Student: An arginine sits beside a phenylalanine in a loop at this site on our target, a eukaryotic NAD(P)H dehydrogenase (quinone). The binder is a 73-residue minibinder.

The target sequence is: MSTTKIYIVYYSLHGHVGTMARRIQQGANSVQGVEATLWQVPETLSDMILKKINAPPKADDVQEIHPEQLVEADGFLFGFPSRFGVMASQFKAFFDATSEIWQSQALAGKPAGIFWSTGFHGGGQELTALTAITQLAHHGMIFVPLGYTFGSKMMEMNEVKGGSPYGAGTFAADGTRHPTELELEQAFYQGKYVAELTKKLKN

The starting binder is: QHPWDDVPPDKQNQGAVLTELYMDWKMMYGDSQDPSKREYERTLVEAFVEVMGLEVDSLEEGKAYVEEFARAQ

Folding the sequences together gives this model.
């Protein structure tokens, strides 16, 4: 039995998406026979600008992905900040660079989940997933929602949570709010859920 | 004719990302009186002006350029 490979590919400006991605990796790696790898997409801002806006350094233990490397994985989780209900332009630039593997449809039939960060309530949580699905559709990938399989914690009304039936998510506010245990628990769950599905489809 | 017409494409791409961040910040905190939120807004506008090589006499002029660039995208 060959190992099922999950690629968790993200863009993170201020660290929130990166934190979610690491917990998703833990969830995916909890599935027997699955190996989940973190990747970050190339930054499009110069180092000078990143310093000027006080962005933290990129994670030094997470390699930058090239588009052709996507073909190595059996399944995906794609993560990014929301900007006006769509993925951050840095992640869009990565998808724009996939034209060669798009022409061969090399990703067709592979499952993909989506996760995100947003600022506040109504900040495009579900819309970000819906708009990102257009990228999956053009590559022939299978969008993997969670539905309500995470369970009663999805009905929590006593604390703010950024996730939905579409995927895990976190509210970053002005950047000072960090992912909560509830948000991280859903992230772990999403990683496990997508990994189990990917393993089932591969076999 | 816009003052950024002669700006190299790589600099304009940087400006576009800063515009994206500015407009997202303005949607969330445009009316805020919190000094830290006003300072971050100023930082984004100043970075845009610097990258695009623009000359501005005030923060408000800089904001106007950011918003004009956003509309042109």
């Amino acid at each position: 039995m060959s190992t099922t490979k999950i690629y968790i590919v993200y863009y993170s400006l201020h660290g929130h998406v990166g934190t979610m991605a690491r917990r998703i990796q833990q969830g995916a790696n909890s599935v027997q026979g699955v190996e989940a790898t973190l990747w970050q997409v190339p930054e499009t801002l110069s180092d000078m600008i990143l310093k000027k806006i006080n962005a933290p350094p990129k994670a030094d233990d997470v390699q930058e992905i090239h588009p052709e490397q996507l073909v190595e994985a059996d399944g995906f989780l794609f993560g990014f900040p929301s900007r006006f209900g769509v993925m951050a332009s840095q992640f869009k630039a990565f998808f724009d660079a996939t034209s060669e593997i798009w022409q061969s449809q090399a990703l067709a039939g592979k499952p993909a989940g989506i996760f995100w960060s947003t600022g506040f309530h109504g900040g495009g949580q579900e819309l970000t997933a819906l708009t990102a699905i257009t990228q999956l559709a053009h590559h022939g990938m299978i969008f993997v929602p969670l539905g309500y399989t995470f369970g009663s914690k999805m009905m929590e009304m006593n604390e703010v949570k950024g996730g939905s039936p579409y995927g895990a998510g976190t509210f970053a506010a002005d950047g000072t709010r960090h992912p909560t245990e509830l948000e991280l628990e859903q992230a772990f769950y999403q990683g496990k859920y997508v990994a189990e599905l990917t393993k089932k489809l591969k076999n | 004719q816009h003052p950024w017409d002669d700006v190299p494409p790589d600099k304009q791409n940087q400006g576009a990302v800063l515009t994206e961040l500015y407009m997202d910040w303005k949607m969330m905190y445009g009316d805020s009186q919190d000094p830290s939120k006003r300072e971050y807004e100023r930082t984004l506008v100043e970075a845009f002006v610097e990258v695009m090589g623009l000359e501005v006499d005030s923060l408000e002029e800089g904001k106007a350029y950011v918003e004009e660039f956003a509309r042109a995208q």

How is each mutant judged?

Tutor: Against the current lead, the best design so far. All structures are predicted, and every binding outcome is computed from them rather than measured.

Student: What does N13L do in the binder's first helix?

Tutor: It gives a far better predicted binder, which becomes the current lead. The start has no reliable placement on the target, whereas this mutant docks with its new leucine against target T44. Leucine favors a helix more than asparagine does, so it may steady this stretch as well as supply a contact.

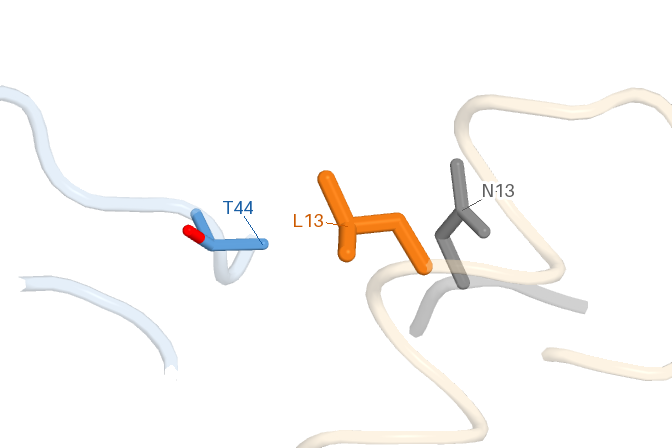
N13L near target T44, with the old side chain gray, the new one orange and target residues blue. These views use one predicted model apiece and draw its polar contacts as dashes; some don't hold up in repeat predictions, and the text doesn't count them.

Student: And M27L in helix 1 together with K37Y in helix 2?

Tutor: The pair makes a poorer predicted binder. M27 rests on target F84, while leucine finds no lasting contact. K37 lies against target D174 and forms a salt bridge, which tyrosine replaces with a hydrogen bond. Binder V17, W25 and A47 also lose contacts. Either substitution could be responsible, and neither is kept.

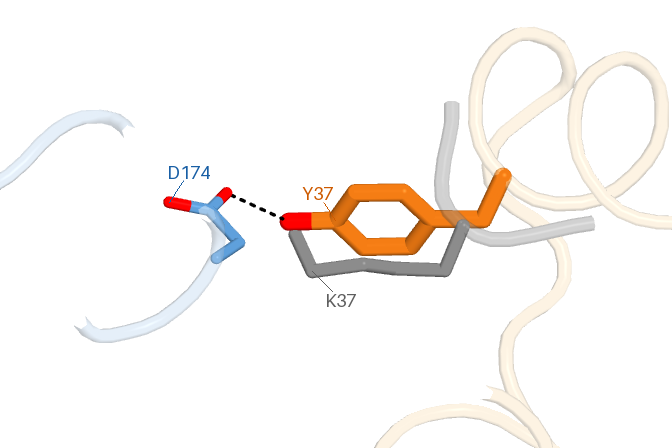
K37Y beside target D174.

Student: How about V17A in helix 1?

Tutor: Predicted binding is about the same, so the lead keeps valine. V17 touches target T44, L45 and Q90, and alanine reaches only L45, which suggests that the other two contacts add little.

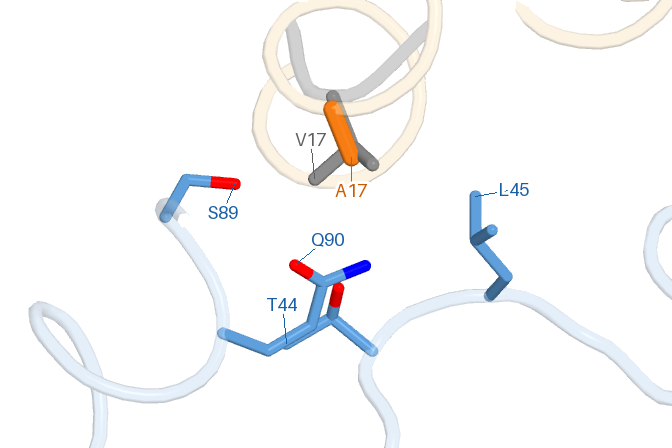
V17A with target T44, L45, S89 and Q90.

Student: What happens with Y29N, farther along that helix?

Tutor: This mutant is a poorer predicted binder. Tyrosine lies against target D174 and hydrogen-bonds to its backbone. Asparagine can form hydrogen bonds too, but seems too short to reach. Binder W25 and K37 also stop packing against D174.

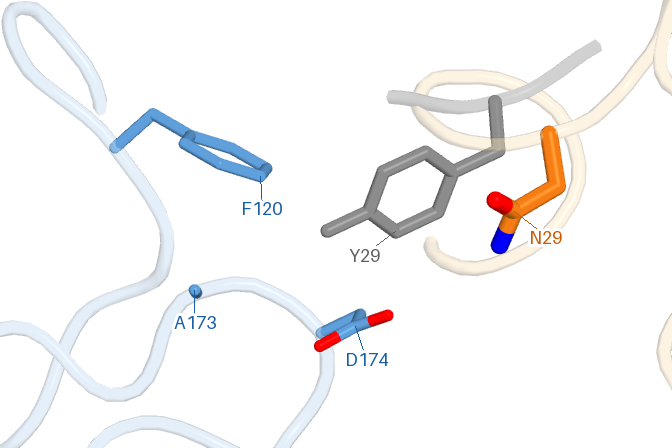
Y29N with target F120, A173 and D174.

Student: What about L18V?

Tutor: The result is a far poorer predicted binder. From helix 1, leucine spans target L45 and I49, while valine meets only I49. Binder V17, W25 and Y29 lose contacts too. Valine is shorter and less comfortable in a helix, so it may alter how the whole helix sits.

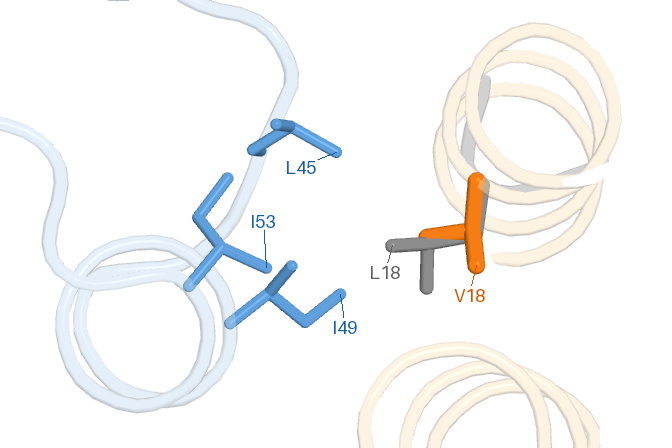
L18V with target L45, I49 and I53.

Student: And E20K, in the middle of helix 1?

Tutor: It is a far poorer predicted binder. Glutamate nestles against target R83 and S89, forming a salt bridge with the arginine and hydrogen bonds with the serine's side chain and backbone. With lysine, the binder can no longer be placed with confidence. A positive charge probably repels R83, and lysine's ammonium group cannot accept hydrogen bonds.

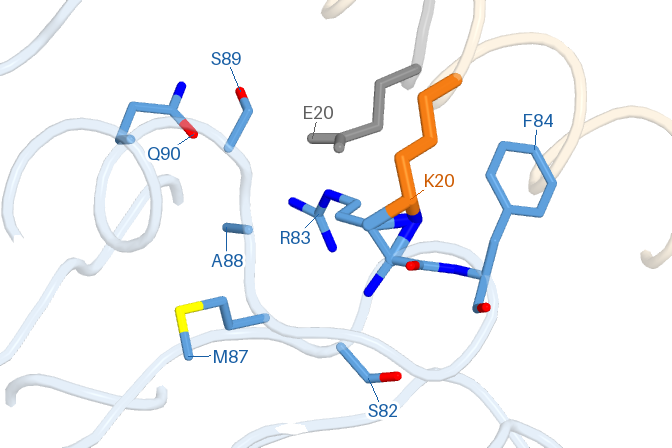
E20K amid target residues including R83, F84 and S89.

Student: How does W25V fare?

Tutor: Valine here makes a poorer predicted binder. The helix 1 tryptophan leans on target D174, while valine has no stable partner, and a salt bridge from binder E50 to target K52 disappears. The large ring may help support the surrounding structure.

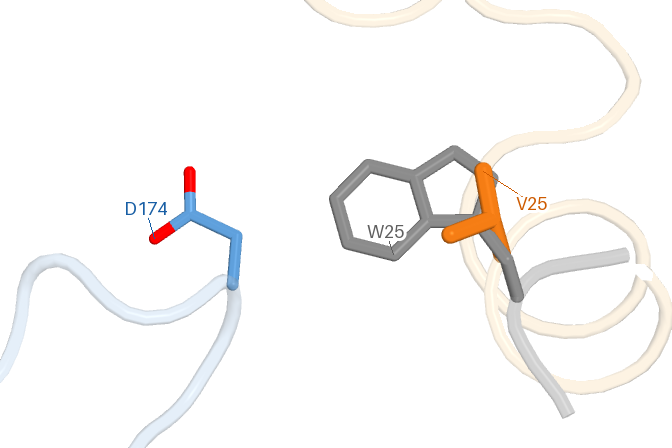
W25V beside target D174.

Student: What comes of Q14Y?

Tutor: A far poorer predicted binder. Early in helix 1, glutamine touches target L45 and hydrogen-bonds to both the backbone and side chain of target S46. The mutant has no dependable docked position. A bulky, rigid ring probably cannot fit where the flexible amide does.

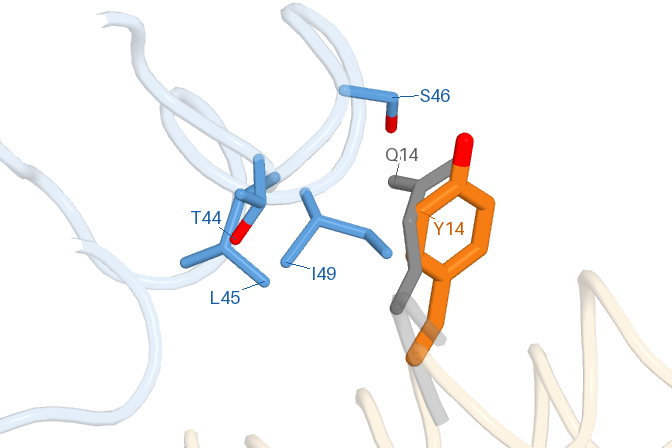
Q14Y with target T44, L45, S46 and I49.

Student: Over on helix 2, what does A47L do?

Tutor: It yields a better predicted binder and joins N13L in the lead. Alanine touches target I49 and K52, and leucine extends to M48 as well. Fuller coverage of this largely nonpolar surface seems to outweigh the contacts lost by binder V17 and L18.

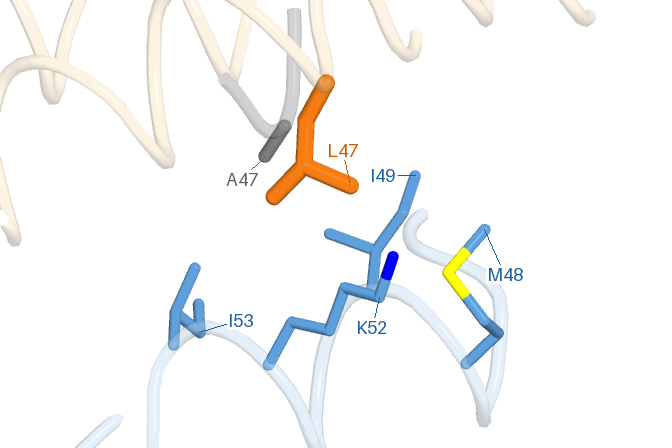
A47L with target M48, I49, K52 and I53.

Student: And E20Y?

Tutor: That mutant is a far poorer predicted binder. Tyrosine lies against target R83 and F84, but gives up glutamate's salt bridge to R83 and hydrogen bond to target S89. Aromatic packing apparently cannot replace those polar interactions.

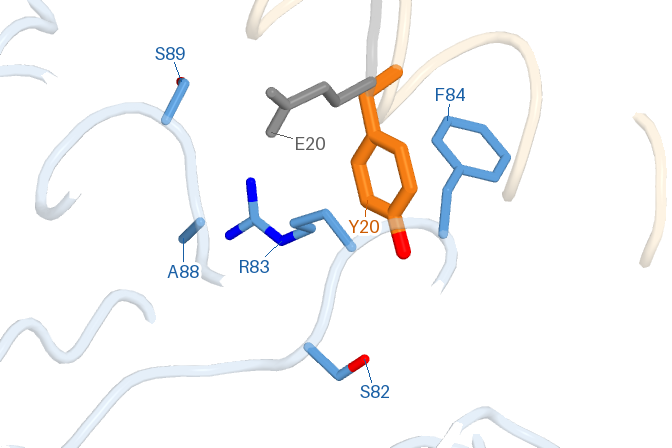
E20Y with target S82, R83, F84, A88 and S89.

Student: What about D24N in helix 1?

Tutor: It makes a poorer predicted binder. Both aspartate and asparagine only graze target F84, so the contacts don't explain the difference.

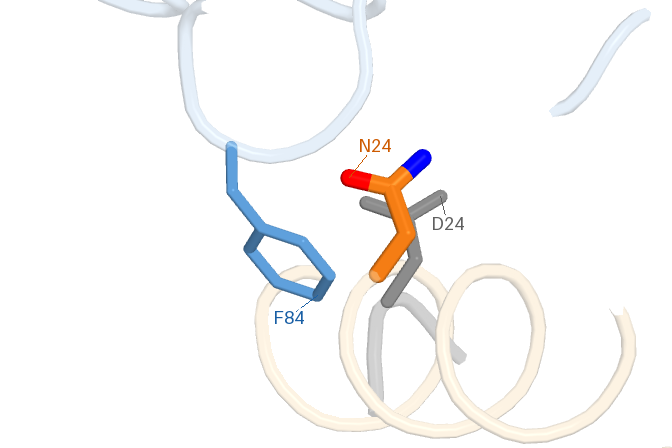
D24N beside target F84.

Student: And Y40M in helix 2?

Tutor: It is a comparable predicted binder, and the lead stays as it is. Either side chain rests on target I53, suggesting that this contact needs nonpolar surface more than a ring or hydroxyl.

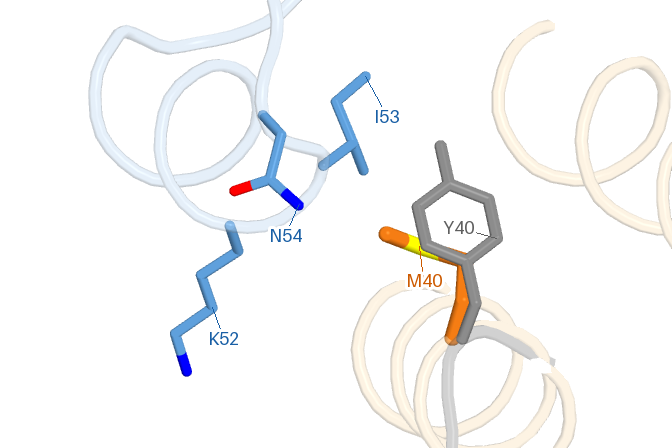
Y40M with target K52, I53 and N54.

Student: How does A16L turn out?

Tutor: The mutant is a better predicted binder and takes over as the lead. Alanine makes no consistent contact from this helix 1 position, whereas leucine reaches target S89. It plausibly adds packing next to the hydrogen bonding of binder E20.

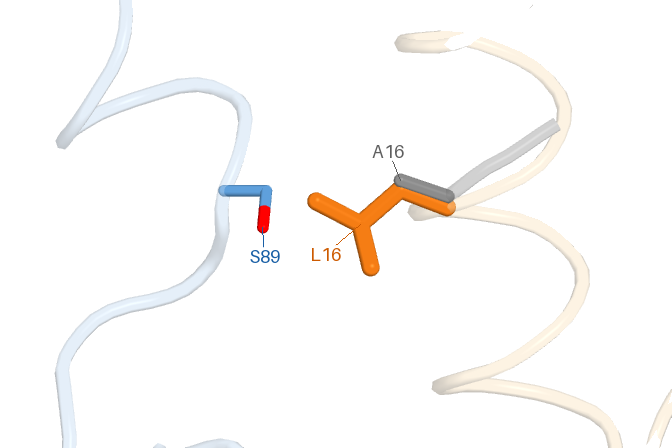
A16L beside target S89.

Student: What if V17A and T19S come together in helix 1?

Tutor: They produce a better predicted binder, and both are carried forward. Position 17 keeps target L45 and lets go of Q90, while neither residue at 19 holds a target contact. Elsewhere, binder L18 regains target L45, and binder K37 its salt bridge to target D174, though some other contacts go. The helix may settle differently, but neither substitution can take the credit alone: V17A was neutral in an earlier lead, and T19S has no separate comparison.

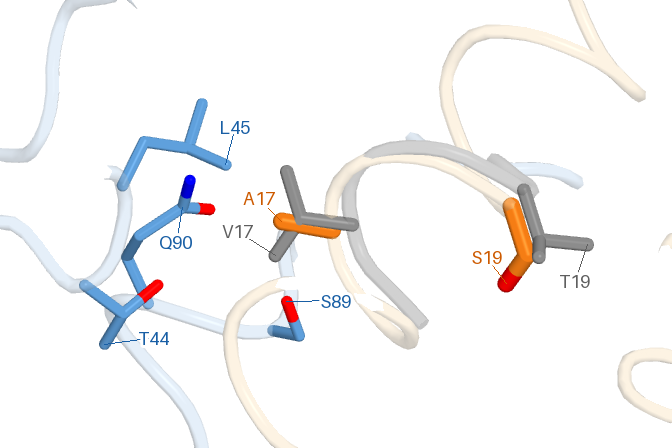
The V17A, T19S mutant with target T44, L45, S89 and Q90.

Student: What does L13Q do in the binder?

Tutor: It leaves predicted binding essentially unchanged, so leucine stays. Both residues sit against target T44. Both also favor helices more than asparagine does, which may matter more here than being hydrophobic.

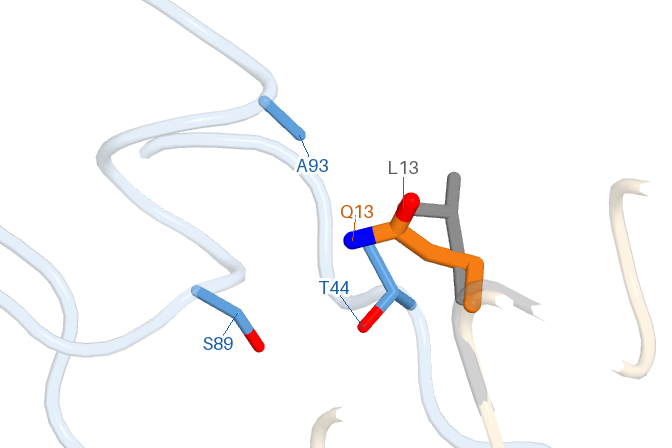
L13Q with target T44, S89 and A93.

Student: And E20I?

Tutor: Isoleucine gives a far poorer predicted binder. It still touches target R83, but loses glutamate's packing and both hydrogen bonds with target S89. Like lysine and tyrosine, it lacks the carboxylate that seems to suit this spot.

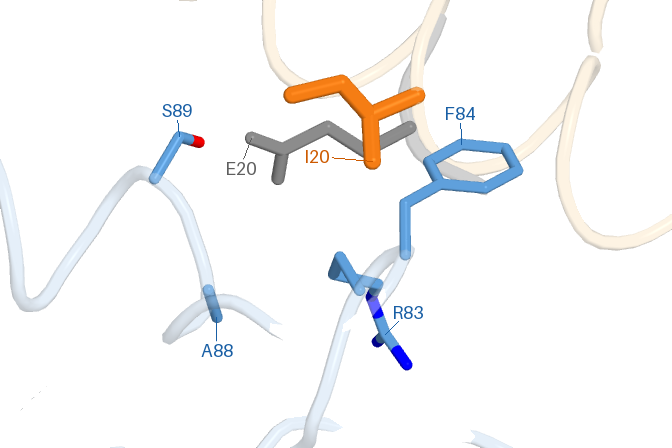
E20I with target R83, F84, A88 and S89.

Student: How about L47D?

Tutor: This is a far poorer predicted binder. Leucine packs against target I49 and K52; aspartate keeps I49 and forms a salt bridge with K52, while contacts around target D174 rearrange. Placing a charge against nonpolar I49 probably costs more than the bridge returns.

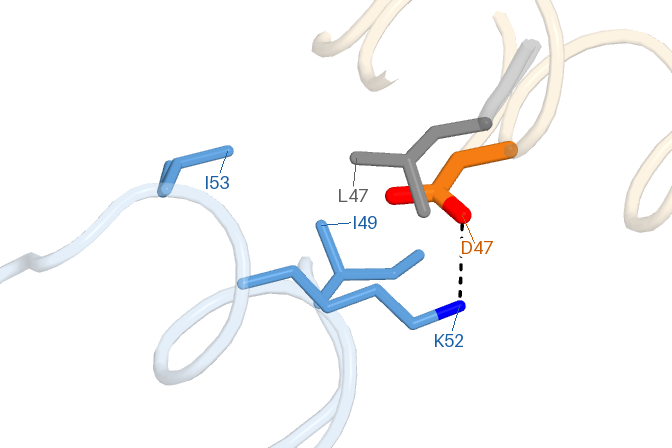
L47D with target I49, K52 and I53.

Student: And W25F?

Tutor: It is about as good a predicted binder as the lead, which keeps tryptophan. Phenylalanine loses the contact with target D174, just as valine does, yet without the penalty. Aromatic bulk may therefore count for more than that contact.

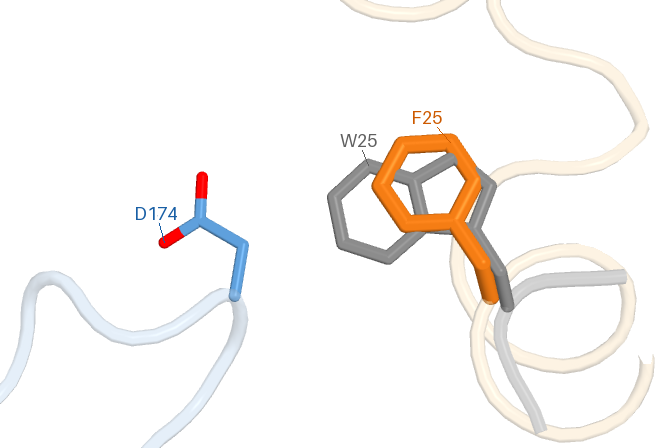
W25F beside target D174.

Student: Which design comes out best overall?

Tutor: The one carrying N13L, A16L, V17A, T19S and A47L. It is a far better predicted binder than the start, with a confidently modelled interface.

Its sequence is: QHPWDDVPPDKQLQGLALSELYMDWKMMYGDSQDPSKREYERTLVELFVEVMGLEVDSLEEGKAYVEEFARAQ

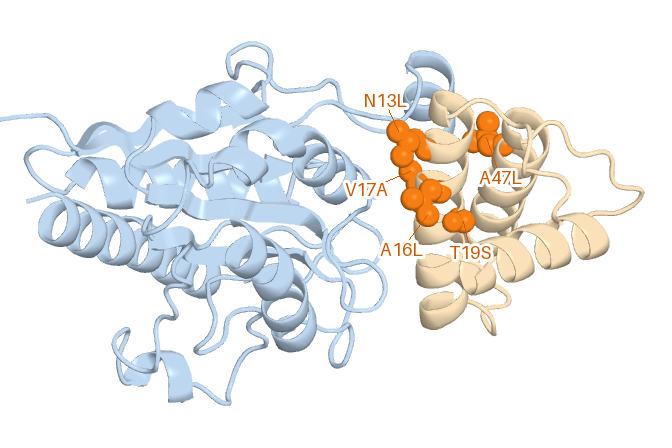
The final complex, with the target pale blue, the binder pale orange and side chains that differ from the start as orange spheres.

Student: So what does this target want from a binder?

Tutor: The predictions favor a first helix with two polar anchors: E20 at target R83 and S89, and Q14 by target L45 and I49. Around them they favor leucine at binder 18 against target L45 and I49, at 16 against target S89, and, on helix 2, at 47 against target I49 and K52. Near target D174, they prefer tyrosine at binder 29 and an aromatic residue at 25. Binder M27 on target F84 and K37 on target D174 are worth keeping, though their separate contributions are unknown.

There is latitude at binder 13 for leucine or glutamine, at 17 for valine or alanine, and at 40 for tyrosine or methionine. The predictions disfavor replacing either acid at 20 or 24, putting tyrosine at 14, shrinking 18 or 25 to valine or 29 to asparagine, and placing aspartate at 47, even though it gains a salt bridge.